The target was the ASCH domain-containing protein from Caldilineaceae.

Target sequence: MRIVNRRTVIAKHGHADEAVKLLKGGEIVSRVYRSHYGTFDAVALEVEFESVEAMERGWAEWGATAEAEQFMKRWVEITEPGGTNEVWILE

Starting binder sequence: DIFEFVLDVLESSEAFRALDDDEDIALFASWFFFWFPFSDEEKAEVRALVREALRERRRRRRRRRRR

Predicted structure:
Amino acid sequence: MRIVNRRTVIAKHGHADEAVKLLKGGEIVSRVYRSHYGTFDAVALEVEFESVEAMERGWAEWGATAEAEQFMKRWVEITEPGGTNEVWILE
Amino acid sequence: DIFEFVLDVLESSEAFRALDDDEDIALFASWFFFWFPFSDEEKAEVRALVREALRERRRRRRRRRRR
Repeated sequence: MRIVNRRTVIAKHGHADEAVKLLKGGEIVSRVYRSHYGTFDAVALEVEFESVEAMERGWAEWGATAEAEQFMKRWVEITEPGGTNEVWILE
Repeated sequence: DIFEFVLDVLESSEAFRALDDDEDIALFASWFFFWFPFSDEEKAEVRALVREALRERRRRRRRRRRR
């Protein structure tokens, strides 16, 4: 069952450009969005996976990398905590 | 390992210089829980690690002010 994992966060004010850049810098093939009309400073990441199980493995594998550590060092400085984490079924 | 990297992020973070209570700890940990899958046991371990690191940071700041 193929899925899209969509994660949406709020960048701290003035940091949306950098949040987008960080999301685009990963090895995981993805789509990155910035709000144009709607919630200010909202950015979103979409990643396609073969299944929920593949998604969980993918994020865990990324979490073991130096890239993920460098990402998190900056991410906590430029975003609000939390956000939405959605799984959508590809029909 | 993931626990070492959580502590490294906490140590470098400006956002958490003034943290001191359980809500602040949970808030910091939630950045990681948002991105990475953790078991319930691992989540508890992360929270405990963060709490101890903040207590040690606060002890260091008190010693510096007394001097």

All structures and outcomes described here were computed, and none was measured in an experiment.

Once V9→Y was introduced, the binder was predicted to bind more loosely than the starting design. Binder V9, in the first helix, had rested against target M72, K73 and V76. Tyrosine kept the latter pair but lost M72, and the hydrogen bonds from binder S13 and E14 to target E77 disappeared. The ring was probably too bulky for this spot on the target helix, and the mutation was dropped.

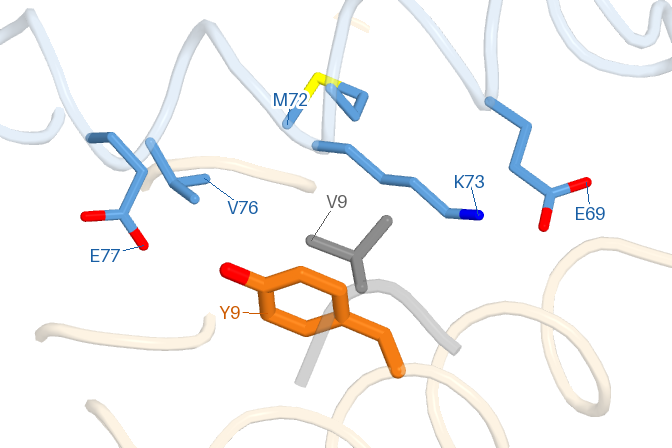
V9→Y near target M72, K73 and V76, with the old side chain in gray, the new one in orange and target residues in blue. Only one of the repeated predictions is pictured each time, with dashes for its possible hydrogen bonds; a bond that most other predictions lack is treated as absent in the text.

The next mutant carried P37→I, and it was predicted to be a far looser binder than the starting design. Binder P37, in the loop after the third helix, had lain against target W59 and A60. The mutant could not be placed reliably on the target. Isoleucine is also hydrophobic, so the missing property may have been proline's compact shape or its restraint on the backbone.

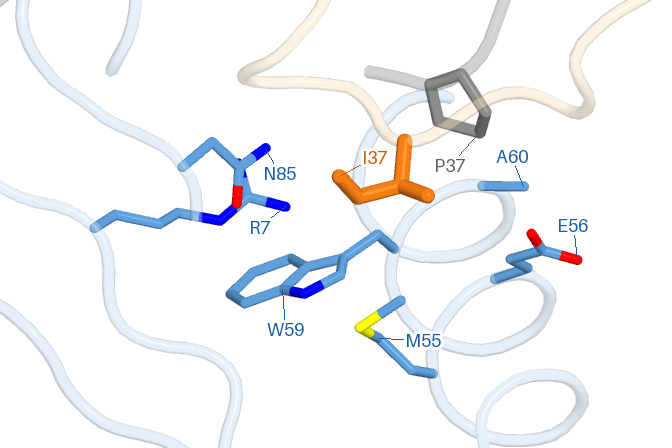
P37→I, with target E56, W59 and A60.

Our model estimated that S13→E + W35→L greatly diminished binding. Binder S13, in a loop, had hydrogen-bonded to target E77, while W35, in the third helix, had nestled among target R7, L23, L45, W59, F71, M72 and W75. No dependable complex emerged. Leucine could have left this largely hydrophobic pocket underfilled, and glutamate could have repelled E77, but the two effects were not separated.

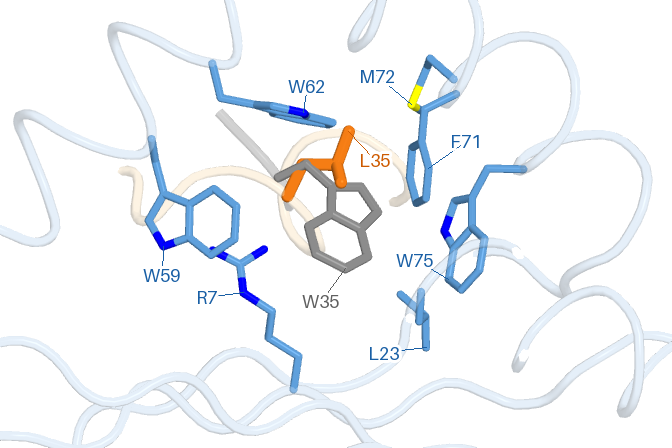
W35→L, with target L23, W59, F71, M72 and W75.

With A15→V in place, the binder was predicted to hold the target about as before. Binder A15, in the second helix, had hydrogen-bonded through its backbone to target E77. Valine replaced that bond with side-chain contact to the same residue, apparently an even exchange, and was not kept.

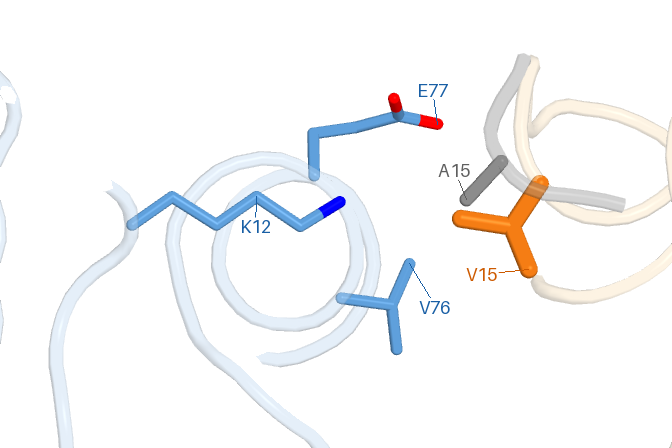
A15→V, with target K12, V76 and E77.

When L27→V was evaluated, the predicted binding matched that of the starting design. Both side chains reached from the binder's third helix to target P81, suggesting that the shorter one sufficed for this small hydrophobic contact. Leucine stayed.

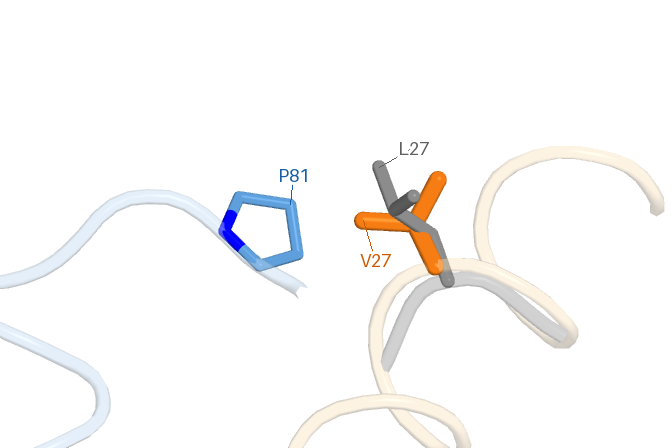
L27→V beside target P81.

The model estimated that S30→A + F36→N sharply weakened binding. Binder S30, in the third helix, had only grazed target P81 and G82, whereas the loop residue F36 had covered target W62, G63, A68 and M72. The mutant had no trustworthy placement. Putting a small polar amide on that nonpolar patch was the likelier cause, although neither mutation was tested alone.

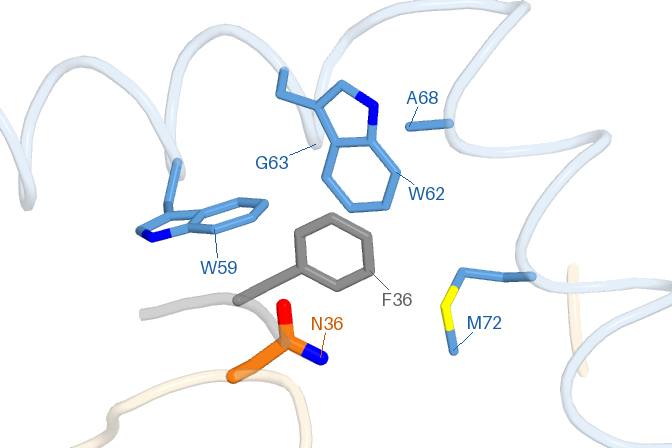
F36→N, with target W62, G63, A68 and M72.

After D8→R, the binder was expected to bind much as it had. Binder D8, in the first helix, had formed a salt bridge with target K73 while lying near the like-charged E69. Arginine paired with E69 instead. With opposite charges side by side on the target, reversing the binder's charge seemed merely to swap partners, and aspartate was retained.

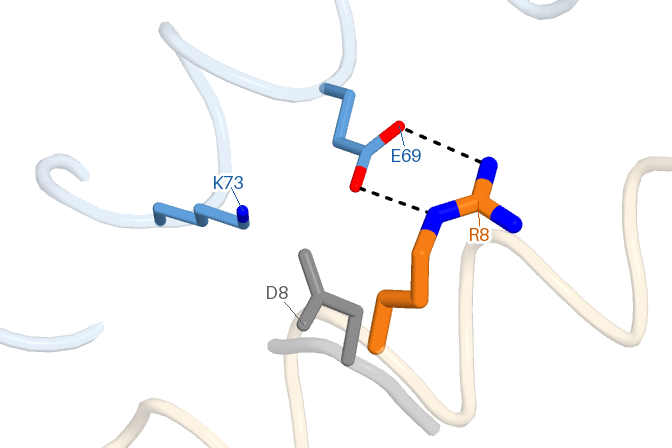
D8→R, with target E69 and K73.

The mutant bearing F34→V was predicted to be a looser binder than the starting design. Binder F34, in the third helix, had spread across target R7, V9, G82, G83 and T84, with a backbone hydrogen bond to R7. Valine kept that bond and added one to target N85, but no longer reached target V9 or T84. The new bonding apparently could not repay the lost hydrophobic coverage.

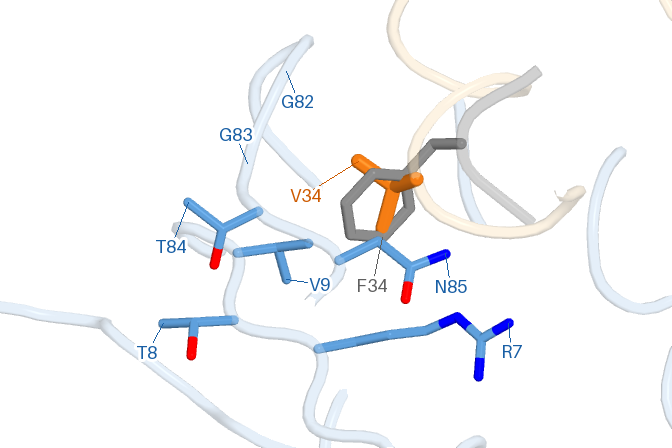
F34→V, with target R7, V9, G82, G83, T84 and N85.

By the model's estimate, A15→N + P37→L reduced binding severely. The original binder residues had supplied a backbone bond to target E77 and contact with target W59 and A60, respectively, and the mutant's position on the target was too uncertain to interpret. The earlier result with isoleucine cast suspicion on the loss of proline, though asparagine could also have contributed. The starting design remained the best so far.

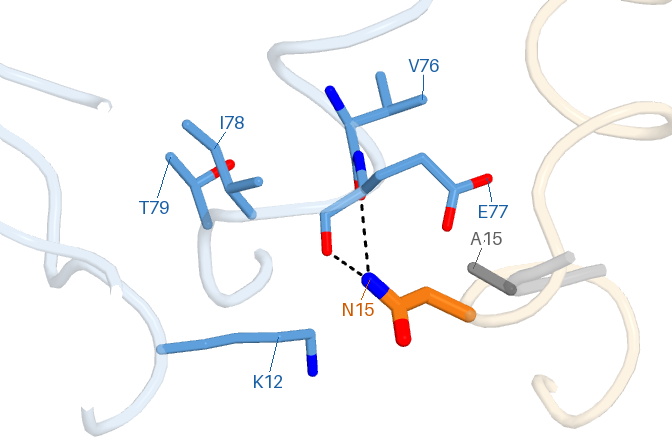
A15→N, with target K12, V76 and E77.

Once W31→H was made, the binder was predicted to bind more tightly, and this mutant became the best design so far. Binder W31, in the third helix, had touched target V76, E80 and P81 and hydrogen-bonded to T79. Histidine kept the packing without the bond. Binder F28 now reached target V76, and A15 and W35 gained contact with target E77 and W62, respectively. However, W35 lost its backbone bond to target R7, and binder P37 left target W59 and A60. The smaller ring may have let its neighbors settle closer, but these mixed changes did not fully explain the gain.

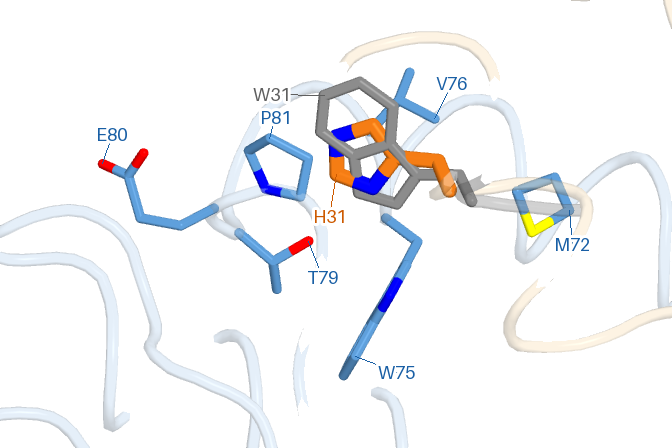
W31→H, with target V76, T79, E80 and P81.

Evaluated on this new background, V9→A + F34→V gave a far looser predicted binder than the best design so far. Alanine in place of binder V9 gave up target M72 and V76 and scarcely reached K73. Valine at position 34 again missed target V9 and T84, and now G82 as well. F34→V had already been unfavorable alone, and shrinking a second hydrophobic side chain plausibly compounded the loss. Neither mutation was kept.

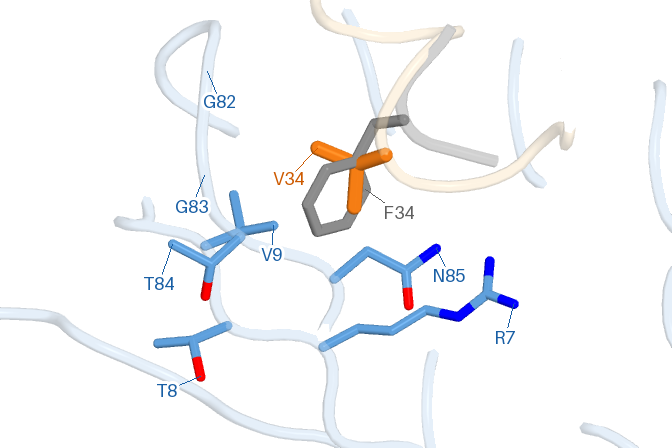
F34→V, with target R7, V9, G82, G83 and T84.

Our model estimated that D8→S left binding essentially unchanged. In the best design so far, binder D8 lay near target E69 and no longer bridged to K73. Serine removed the like-charge pairing and hydrogen-bonded to both. Such bonds may be worth little where water competes for them, and the mutation was set aside.

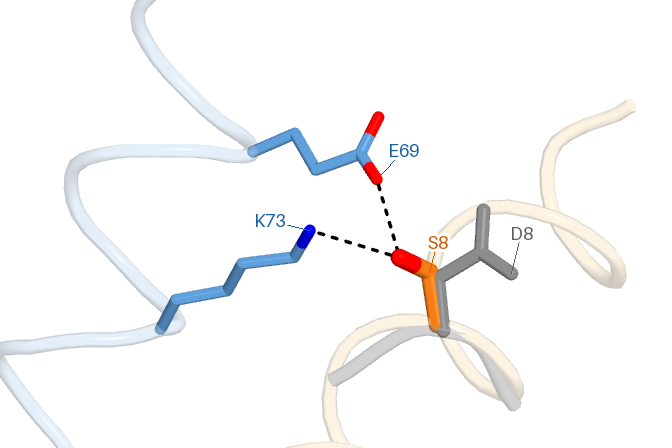
D8→S, with target E69 and K73.

With A15→T, the binder was predicted to bind about as well as the best design so far. Binder A15 had touched target E77 and bonded to it through the backbone. Threonine preserved that bond and added others to target K12, E77 and the backbone of V76. Its hydroxyl suited these polar surroundings, but the cost of shedding water may have offset the benefit, and alanine remained.

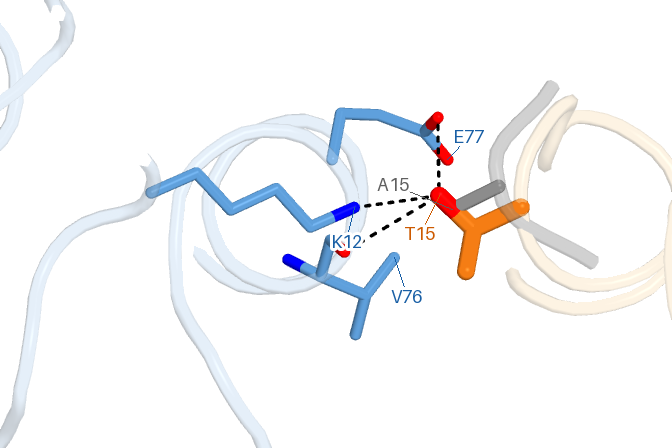
A15→T, with target K12, V76 and E77.

Next evaluated was F5→M + A15→T, which gave a tighter predicted binder and became the best design so far. Binder F5, in the first helix, had lain against target A68, E69 and M72. Methionine kept E69 and M72, while threonine again bonded to target K12 and E77. Binder I2 gained contact with target G63, W35 recovered its backbone bond to R7, and P37 returned to W59, although binder L27, H31 and W35 lost contact with target P81, E80 and W62, respectively. Since A15→T alone had made no difference, the gain pointed to F5→M, either by itself or together with threonine. A flexible side chain may have let the first helix seat more comfortably.

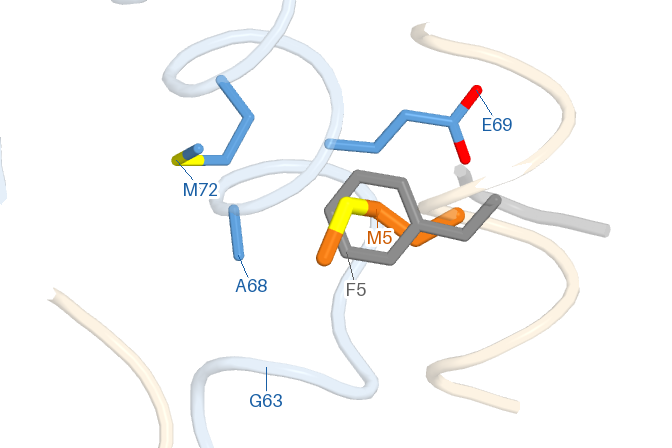
F5→M, with target G63, A68, E69 and M72.

The model estimated that S12→D + T15→E did not appreciably change binding. Binder S12, in the first helix, had only brushed target K73, and aspartate formed a salt bridge to it. Glutamate replaced the side-chain hydrogen bonds of binder T15 with a salt bridge to target K12, but also brought negative charge close to target E77. Attraction and repulsion may have balanced, and the pair was not carried forward.

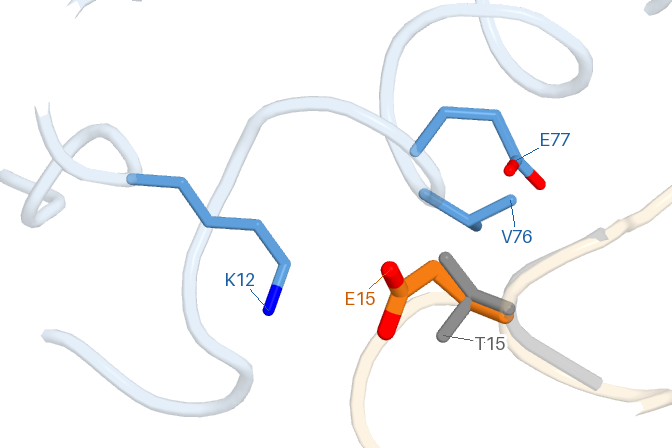
T15→E, with target K12, V76 and E77.

Once S30→Q was introduced, predicted binding stayed about the same. Like the binder's serine, glutamine only skimmed target P81 and G82. The longer polar side chain found no new partner, so serine stayed.

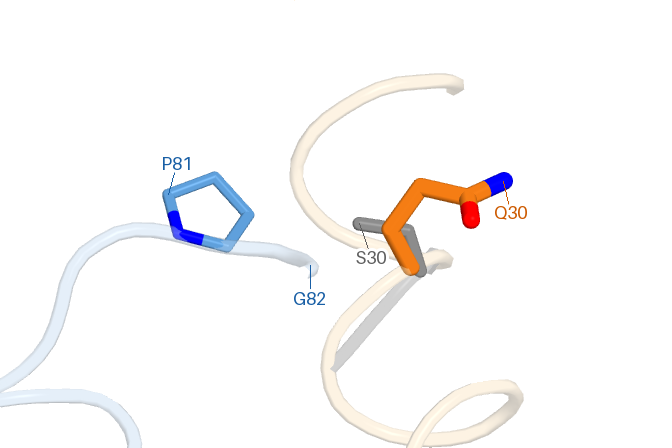
S30→Q, with target P81 and G82.

The mutant carrying F34→L was predicted to be about as tight a binder as the best design so far, and it was not adopted. Leucine gave up the contacts of binder F34 with target G82 and G83, but kept R7, V9 and T84 and added a backbone bond to N85. Valine had made that bond too, without reaching target V9 or T84. The comparison suggested that hydrophobic reach mattered more here than an aromatic ring.

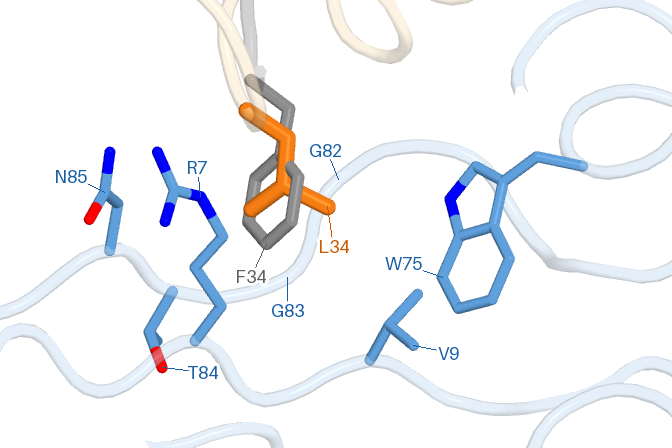
F34→L, with target R7, V9, G82, G83, T84 and N85.

The best design overall carried F5→M + A15→T + W31→H. It was predicted to bind far more tightly than the starting design, and its interface was modelled with confidence.

Final binder sequence: DIFEMVLDVLESSETFRALDDDEDIALFASHFFFWFPFSDEEKAEVRALVREALRERRRRRRRRRRR

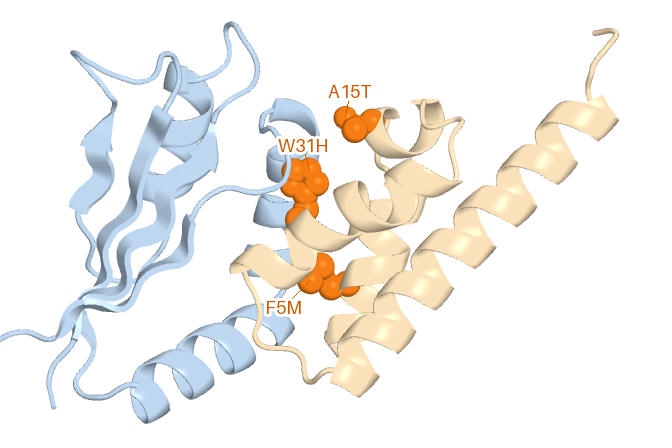
The final complex, with the target in pale blue, the binder in pale orange and the side chains that differ from the start as orange spheres.

The predictions favored a hydrophobic core built on binder positions 34 to 37. Position 34 needed a side chain long enough to reach target V9 and T84, such as phenylalanine or leucine. W35 filled the pocket lined by target L23, L45, W59, F71, M72 and W75, F36 covered the patch around target W62 and A68, and P37 lay against target W59 and A60. Every mutant that replaced W35, F36 or P37 fared far worse, though only proline was replaced on its own.

Around this core, the predictions favored moderate size: valine at binder position 9 against target M72, K73 and V76, histidine over tryptophan at 31 beside target V76 and P81, and methionine at 5 against target E69 and M72, at least with threonine at 15. Binder residues 13 to 15 supplied hydrogen bonds to target E77. The substitutions tried singly at positions 8, 15, 27 and 30 mattered little, and extra polar contacts did not by themselves improve predicted binding. The changes to avoid were a bulky ring at position 9, loss of the proline, and shrinking the hydrophobic side chains of the core so that they no longer covered the target's surface.